Engineer: The target is a DUF4878 domain-containing protein from an Acidobacteriota bacterium: MLVMLALLAPAGDAAGPDLQSSTATESADQTAIRKVIGDYAKAIENKDLDLFKAVKPSLSADEERRARTAFASIQSQVVKITFLSIDVKEHQAVVKVTRRDTINGSIPGAFPQTFNMSKGRTGWVIDEIGR

The starting antibody Fv, with heavy (HC) and light (LC) chains each numbered sequentially, is: VH: DVQLQESGPSLVKPSQTLSLTCSVTGDSITNRNWSWIRKFPGNRLEYMGYVFKDGDTYYNPSLKSRISITRDTSKNQYYLDLNSVTTEDTATYYCANLPLDYWGQGTLVTVSA VL: DIVLTQSPATLSVTPGNSVSLSCRASQSVIYLLHWYQQKSHESPRLLIKFANQLQSGIPSRFSGSGSGTDFTLSINSVETEDFGMYFCQQTDEEPSTFGGGTKLEIK

The two are predicted to dock like this:
Amino acid sequence: MLVMLALLAPAGDAAGPDLQSSTATESADQTAIRKVIGDYAKAIENKDLDLFKAVKPSLSADEERRARTAFASIQSQVVKITFLSIDVKEHQAVVKVTRRDTINGSIPGAFPQTFNMSKGRTGWVIDEIGR
Amino acid sequence: DVQLQESGPSLVKPSQTLSLTCSVTGDSITNRNWSWIRKFPGNRLEYMGYVFKDGDTYYNPSLKSRISITRDTSKNQYYLDLNSVTTEDTATYYCANLPLDYWGQGTLVTVSA
Amino acid sequence: DIVLTQSPATLSVTPGNSVSLSCRASQSVIYLLHWYQQKSHESPRLLIKFANQLQSGIPSRFSGSGSGTDFTLSINSVETEDFGMYFCQQTDEEPSTFGGGTKLEIK
């Protein structure tokens, strides 16, 4: 378990609605969602388990263990997120990205991730991460 | 450099507990994560489980509740206990760090009546 | 569990020739695939980590490639000390799993 990339669900259905034309409310949600996923990338890069738990409060003990194993096994990691879609429906969102890691100075490749997110009283959080 | 060495019985009877020791030199066991791996006859490798440097453990679900991995930090050793063994547990057992770049030499354990 | 299928089971080669060993995963493991060598009466030795990163101290005739489900270990100009077993390992999903191995033997 060298990289925090648990398959928490079957290959994700990203059948959510497309991104809407920008409005003030939808733009604010998209900006906040991008920040949360940016913090997810920073948590991995900095091996910051507290930040990881802050962006994904539902992090299970198994997921935390996998993150700790990956952090211990990698000397340096850079995570670049490219957003493909951000589909917001009320207080839920489905975000599809391409993620590219640089691990120990080498780029093994890019891969897709799908984030299932929800908005609570304290803001947007990640509920599930799929492929 | 870290070195690991397995020790324990080479023969265990069915239904007994298999107990192995990994002795670590070159670093404190509280500084790293440690694993047990076994290789069956026919070259099939199985990741059995690991213990974190803070003492937290993970066990392969295929071993269910039969496995226990523990440490003695004063002796710089960690241990494998596998309960209720059968002939299907006959294998060469390896200790290793996580991520598996340092391995012990392996010890063959035969389970037979 | 993720199943890793290695092929061929046995590969006979004359020293000096190059070979490729295959590892296929039952589902994508992205780049979380590692290669080990095990010679007779020795413990496994890490060769390649993260699909294509050569471990320190391993000769440059070894290389890894692939991502997702299909991975290859290549040995350029096989030397007599290269004969033995080769295993792949995935670390994407717990429990971590190993392939069944490829035996590299002298022709």
């Amino acid at each position: 378990m060298l990289v925090m990339l648990a398959l928490l669900a079957p290959a994700g259905d990203a059948a959510g609605p497309d991104l809407q034309s920008s409005t003030a409310t939808e733009s604010a949600d998209q900006t906040a969602i991008r920040k949360v996923i940016g913090d997810y990338a920073k948590a991995i890069e900095n091996k910051d388990l507290d930040l990881f738990k802050a962006v994904k409060p539902s992090l299970s003990a198994d997921e935390e263990r996998r993150a700790r194993t990956a952090f211990a096994s990698i000397q340096s990691q850079v995570v670049k997120i490219t957003f493909l879609s951000i589909d917001v429906k009320e207080h839920q969102a489905v975000v599809k990205v391409t993620r590219r890691d640089t691990i120990n100075g080498s780029i093994p490749g890019a891969f897709p991730q799908t984030f299932n997110m929800s908005k609570g009283r304290t803001g947007w959080v990640i509920d599930e991460i799929g492929r | 450099d870290v070195q690991l060495q397995e020790s324990g019985p080479s023969l265990v009877k069915p239904s007994q507990t298999l107990s192995l020791t990994c002795s670590v030199t070159g670093d404190s066991i509280t500084n790293r994560n440690w694993s047990w791996i076994r290789k069956f006859p026919g070259n099939r490798l199985e990741y059995m489980g690991y213990v974190f440097k803070d003492g937290d453990t993970y066990y392969n679900p295929s071993l269910k509740s039969r496995i226990s991995i523990t440490r003695d930090t004063s002796k710089n050793q960690y241990y494998l206990d596998l309960n209720s063994v059968t002939t299907e547990d006959t294998a060469t057992y390896y200790c290793a760090n996580l991520p598996l770049d340092y391995w012990g030499q392996g010890t063959l354990v035969t389970v037979s009546a | 569990d993720i199943v890793l299928t290695q092929s061929p089971a046995t590969l006979s080669v004359t020293p000096g020739n190059s070979v490729s060993l295959s590892c296929r995963a039952s589902q994508s493991v992205i780049y979380l695939l590692h290669w080990y060598q095990q010679k007779s009466h020795e413990s496994p030795r890490l060769l390649i980590k993260f699909a294509n990163q050569l471990q320190s101290g391993i000769p440059s005739r070894f290389s890894g490639s692939g991502s997702g489900t299909d991975f290859t270990l290549s040995i350029n100009s096989v030397e007599t000390e290269d004969f033995g077993m080769y295993f792949c390992q995935q670390t994407d999903e717990e429990p971590s799993t190993f392939g069944g191995g490829t035996k590299l033997e002298i022709k």

Analyst: All structures, and all verdicts on whether binding rises, falls or holds, are computed rather than measured.

Engineer: Could HC N33F and F52M together cost the binder some of its grip?

Analyst: No, the predicted grip tightens, and both edits enter the parent sequence. In CDR-H1, Asn33 only grazes target Ala72, whereas Phe33 lies against Arg68, Thr69 and Ala72. In CDR-H2, Phe52 covers target Arg65, Arg68 and Thr69, while Met52 keeps just Arg65. The new ring seems to take over part of the old one's surface, though this round cannot apportion the credit.

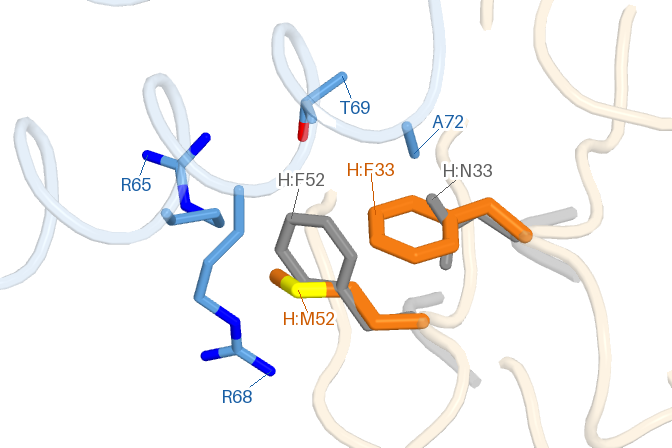
HC N33F and F52M with target Arg65, Arg68, Thr69 and Ala72, showing old side chains in gray, new ones in orange and target residues in blue. Throughout, dashed lines are the polar contacts of just the one model drawn; the description keeps to bonds found in a majority of the models.

Engineer: Should I expect LC Y31R with L32F to boost binding?

Analyst: No, expect a steep decline. In CDR-L1, Tyr31 hydrogen-bonds to target Asp101 and rests on Ile103, Pro108 and Phe111, while LC Leu32 has no consistent partner. The variant cannot be placed reliably, so its contacts are unknown. Arginine plausibly suits that largely nonpolar patch poorly, but either edit could be responsible.

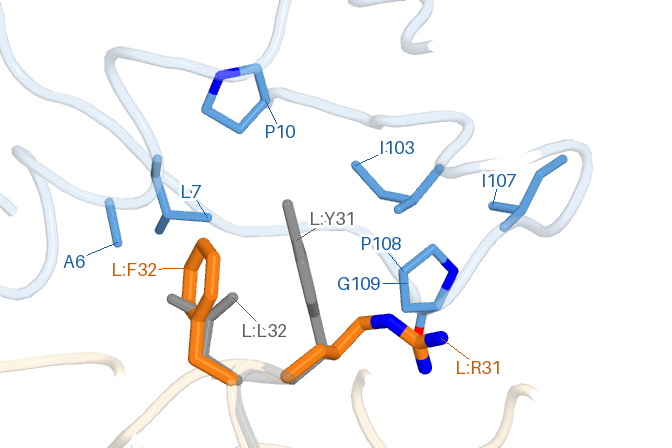
LC Y31R and L32F laid onto the parent's pose, near target Leu7, Ile103, Ile107 and Pro108.

Engineer: Comment on whether HC T57F favours or disfavours binding.

Analyst: It does neither in the predictions, so the parent sequence keeps threonine. Either side chain at this CDR-H2 position merely brushes target Arg65. HC Tyr50 gains contact with that arginine, to no evident benefit.

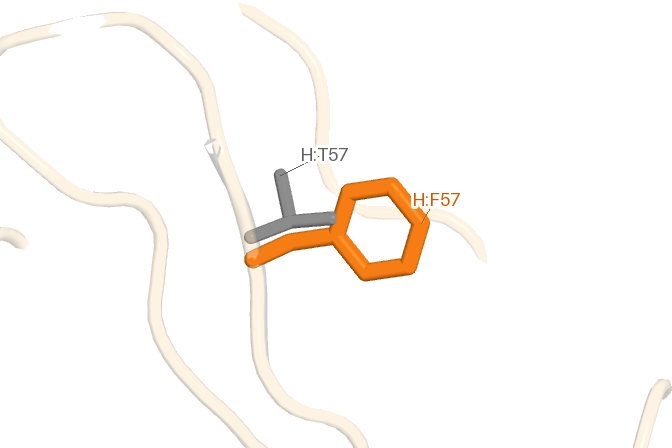
HC T57F, with no target residue near enough to draw.

Engineer: Is the variant with HC D56Q, LC K49Q and LC N52L a weaker or stronger partner?

Analyst: Stronger, as modelled, and all three join the parent sequence. In CDR-L2, Asn52 skims target Ile107 and Pro108, while Leu52 settles onto Pro108, a natural nonpolar pairing. LC framework position 49 stays peripheral, with lysine near target Asn104 and glutamine near Ser73 and Asn104. In CDR-H2, Gln56 gives up aspartate's salt bridge to target Arg68. Meanwhile HC Met52 picks up that arginine, and LC Tyr31 and Leu32 reach target Leu2. No single edit can be credited.

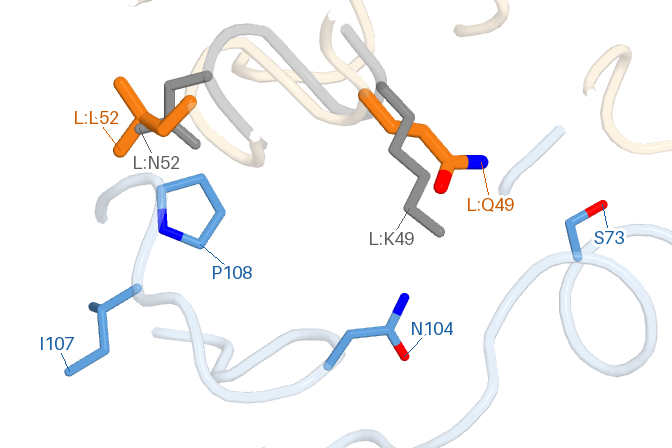
LC N52L and K49Q with target Ser73, Asn104, Ile107 and Pro108.

Engineer: Could the reversion HC M52F cost some grip?

Analyst: Yes, the computed grip loosens, so methionine stays. HC Met52 lies along target Arg65 and Arg68, but the restored ring hardly reaches Arg68, and HC Tyr50 loses its hydrogen bond to target Thr69. With HC Phe33 present, a flexible chain probably fits better than another ring.

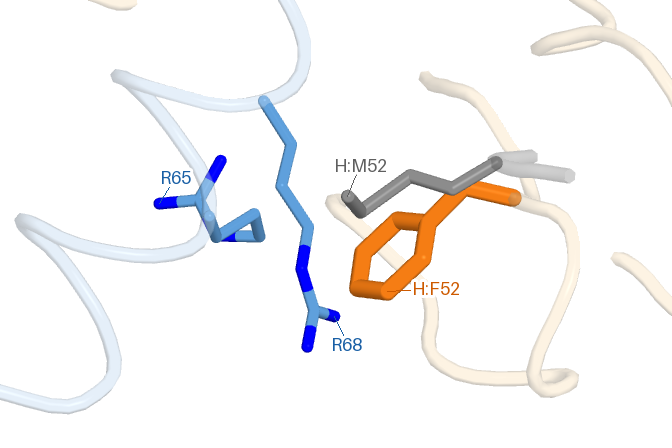
HC M52F with target Arg65 and Arg68.

Engineer: Should I expect a boost from LC Y31F?

Analyst: No, expect a decline. The ring still meets target Ile103, Pro108 and Phe111, but removing the hydroxyl eliminates the hydrogen bond to Asp101, and packing against Asp101 and Leu2 goes too. LC Gln53 also loses its bond to the backbone of target Ile103. The hydroxyl seems to help hold this region in position.

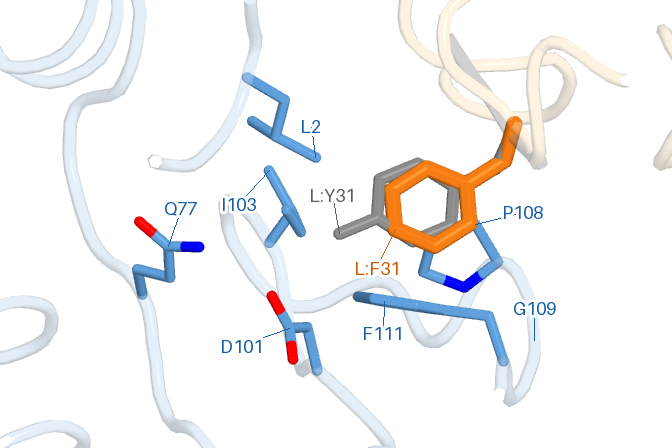
LC Y31F with target Leu2, Asp101, Ile103, Pro108 and Phe111.

Engineer: Does HC D54R favour or disfavour binding?

Analyst: It strongly disfavours predicted binding. In CDR-H2, Asp54 forms a salt bridge with target Arg68. With arginine there, the binder adopts a different pose and pairs it with target Asp48. Reversing the charge probably turns attraction into repulsion at the original site, and the new bridge does not compensate.

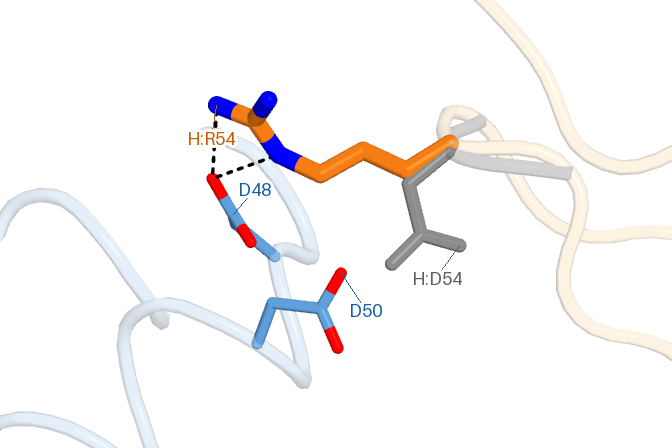
HC D54R with target Asp48 and Asp50, the old binder laid onto the new pose.

Engineer: Is the LC F50T variant a weaker or stronger partner?

Analyst: Weaker, the predictions suggest. In CDR-L2, Phe50 spans target Ile74 and Ile103, while the smaller threonine reaches only Ile103. LC Gln49 gains a hydrogen bond to the backbone of target Ser73, but the LC Ser28 backbone loses its bond to target Arg131, and the contacts with target Leu2 disappear. Threonine may cover too little of the isoleucine pair.

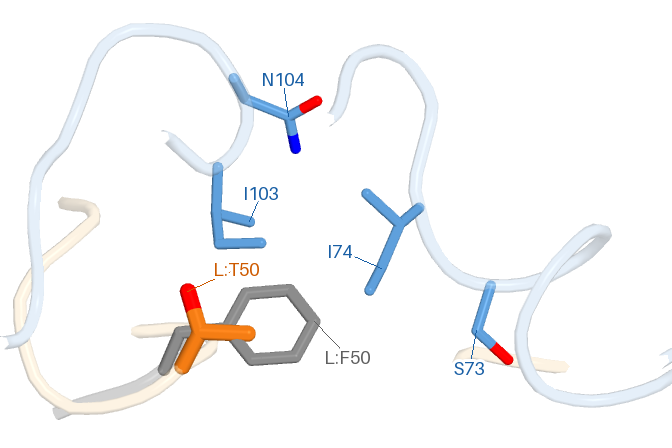
LC F50T with target Ser73, Ile74, Ile103 and Asn104.

Engineer: Could LC F50L cost the binder some grip?

Analyst: Yes, the modelled grip loosens greatly. Leucine keeps target Ile103 and meets Met1, but misses Ile74. LC Ser28 and Ile30 let go of target Arg131, and LC Tyr31 of target Leu2. Being nonpolar is apparently insufficient, so the ring's flat shape may matter. The contacts do not explain why leucine fares worse than threonine.

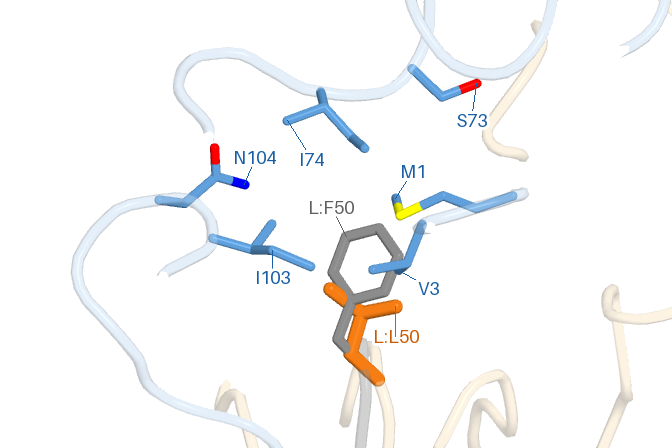
LC F50L with target Met1, Val3, Ile74 and Ile103.

Engineer: Should I expect LC F50R to boost binding?

Analyst: No, expect a sharp drop, which leaves phenylalanine in the parent sequence. No dependable bound arrangement emerges. Presumably a charged side chain is a poor substitute for a ring lying against target Ile74 and Ile103.

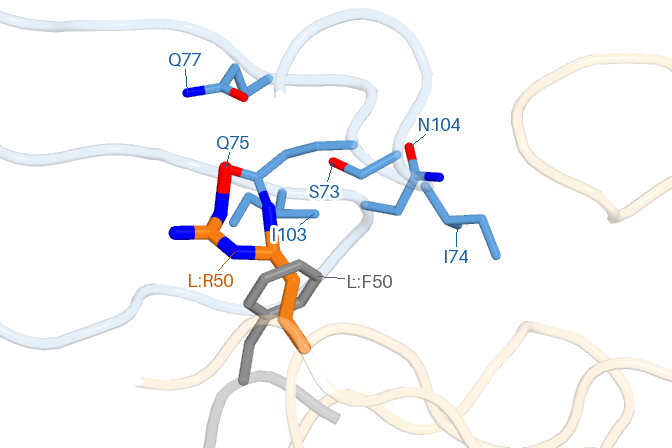
LC F50R with target Ile74, Gln75, Gln77 and Ile103.

Engineer: Comment on whether HC P99N favours or disfavours binding.

Analyst: It favours predicted binding and enters the parent sequence. In CDR-H3, Pro99 simply leans on target Ser73, whereas asparagine keeps that contact and adds a hydrogen bond to its backbone. Neighbouring HC Leu98 now meets target Ala72 and Ser73. These gains seem to outweigh LC Tyr31 and Leu32 leaving target Leu2, and LC Glu94 approaching the similarly charged target Asp62.

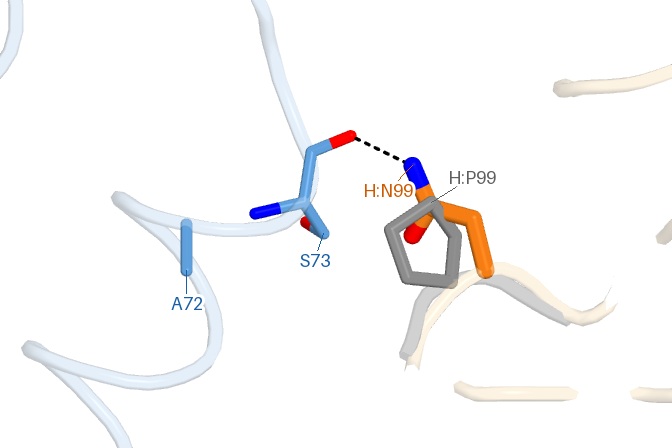
HC P99N with target Ala72 and Ser73.

Engineer: Do LC Q53N, D92F and E94W make a weaker or stronger partner?

Analyst: Much weaker, by prediction. In CDR-L2, Asn53 preserves glutamine's bond to the backbone of target Ile103 and replaces packing against Ser106 with a hydrogen bond. In CDR-L3, however, the salt bridges from Asp92 to target Arg131 and from Glu94 to target Arg65 and Arg66 vanish, as does the LC Ser28 bond. LC Phe92 makes only glancing contacts, and LC Trp94 rests on target Met1. Lost charge pairing is the likely cause, though no edit is isolated.

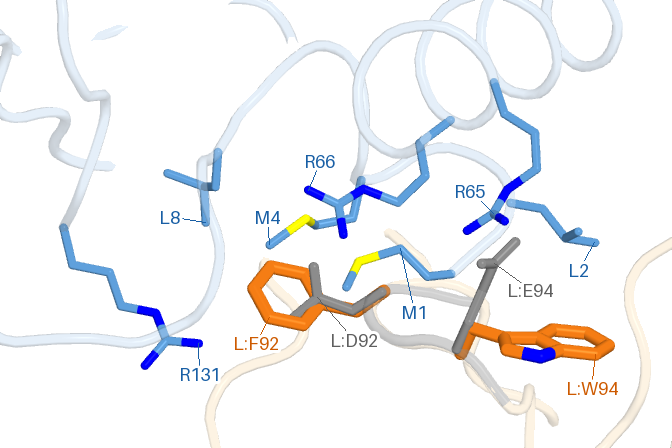
LC D92F and E94W with target Met1, Met4, Arg65, Arg66 and Arg131.

Engineer: Could LC L32D with F50Q cost some grip?

Analyst: Yes, the predicted grip slackens severely. LC Leu32 has no stable contact, and aspartate there scarcely reaches target Leu2. LC Gln50 only skims the two target isoleucines that phenylalanine covers. The pose shifts, with HC Tyr50 losing its packing against target Thr69, and HC Leu98 against target Ala72 and Ser73. This fits the other losses of the ring, although the added charge may contribute.

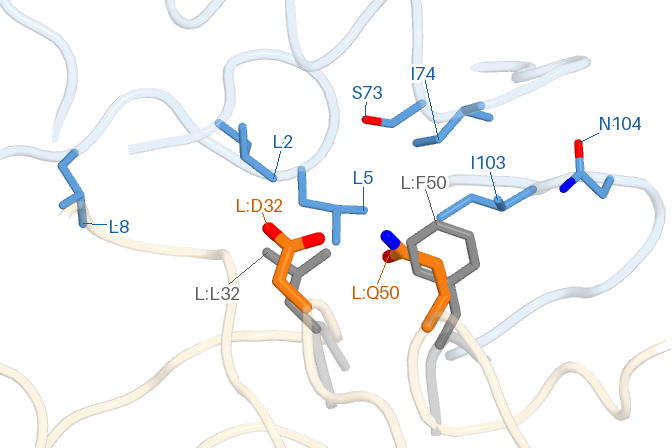
LC L32D and F50Q with target Leu2, Leu5, Ile74 and Ile103.

Engineer: Should I expect HC F33H with Q56D to boost binding?

Analyst: No, expect a decline. HC Asp56 restores the salt bridge to target Arg68, and HC Met52 gains target Thr69. But HC His33 just brushes target Ala72, where phenylalanine covers Arg68, Thr69 and Ala72. HC Tyr50 loses its bond to target Thr69, and HC Leu98 leaves target Ala72 and Ser73. The smaller, more polar ring may cost more than the bridge returns, but the two effects are not separated.

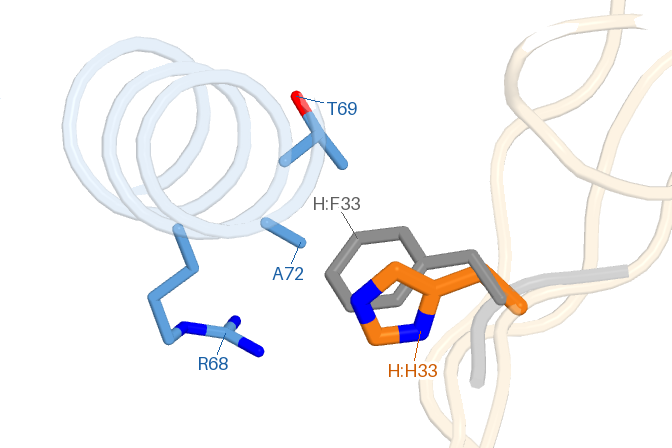
HC F33H with target Arg68, Thr69 and Ala72.

Engineer: Does HC Y58R with LC S28G favour or disfavour binding?

Analyst: It disfavours computed binding. In CDR-H2, both tyrosine and arginine lie against target Arg65, but arginine brings two positive charges together. HC Phe33 also loses target Arg68, while LC Glu94 moves clear of target Asp62. In CDR-L1, Gly28 retains serine's backbone bond to target Arg131. Repulsion is thus the likelier explanation, though glycine's flexibility could play a part.

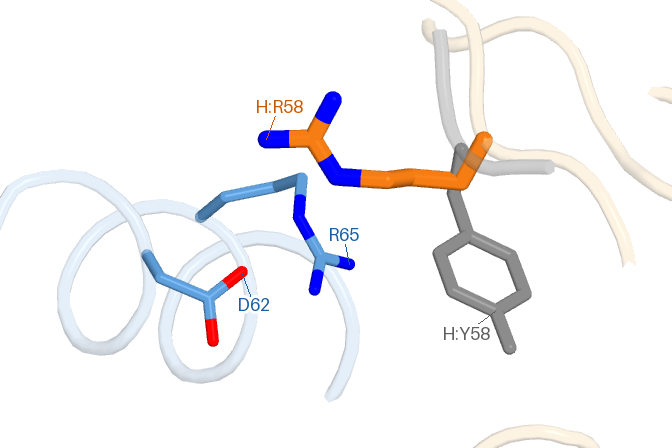
HC Y58R with target Asp62 and Arg65.

Engineer: Which design comes out best overall?

Analyst: The one carrying HC N33F, F52M, D56Q and P99N with LC K49Q and N52L. It is predicted to bind far better than the start, with a confidently modelled interface. Its sequence is: VH: DVQLQESGPSLVKPSQTLSLTCSVTGDSITNRFWSWIRKFPGNRLEYMGYVMKDGQTYYNPSLKSRISITRDTSKNQYYLDLNSVTTEDTATYYCANLNLDYWGQGTLVTVSA VL: DIVLTQSPATLSVTPGNSVSLSCRASQSVIYLLHWYQQKSHESPRLLIQFALQLQSGIPSRFSGSGSGTDFTLSINSVETEDFGMYFCQQTDEEPSTFGGGTKLEIK

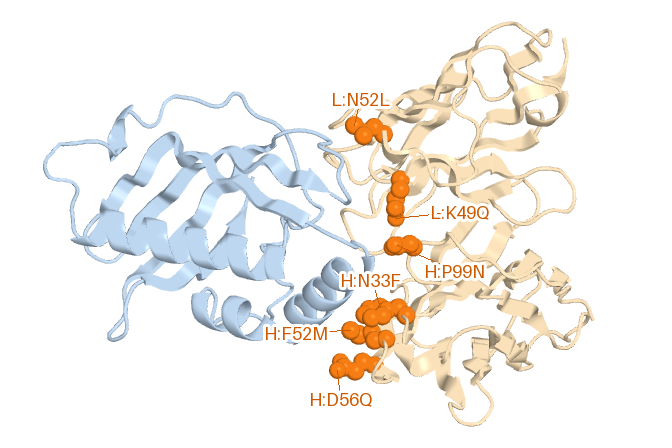
The whole final complex, with the target pale blue, the binder pale orange and side chains that differ from the start as orange spheres.

Engineer: What does this target want from a binder?

Analyst: The predictions favour acidic side chains facing its arginines: HC Asp54 for target Arg68, LC Asp92 for target Arg131, and LC Glu94 for target Arg65 and Arg66. The bridge from HC position 56 appears dispensable.

Along the target's helix from Arg65 to Ser73, they favour broad packing from HC Phe33, Tyr58 and Leu98, a flexible HC Met52, and hydrogen bonds from HC Tyr50 and Asn99.

On the target's nonpolar patch of Ile74, Ile103, Pro108 and Phe111, they favour aromatic rings: LC Phe50, and LC Tyr31 with its hydroxyl for target Asp101. LC Leu52 adds packing there, and LC Gln53 bonds to the target backbone.

They argue against positive charges beside the target's arginines, against trading the CDR-L3 acids for bulky rings, and against smaller or charged replacements for LC Phe50.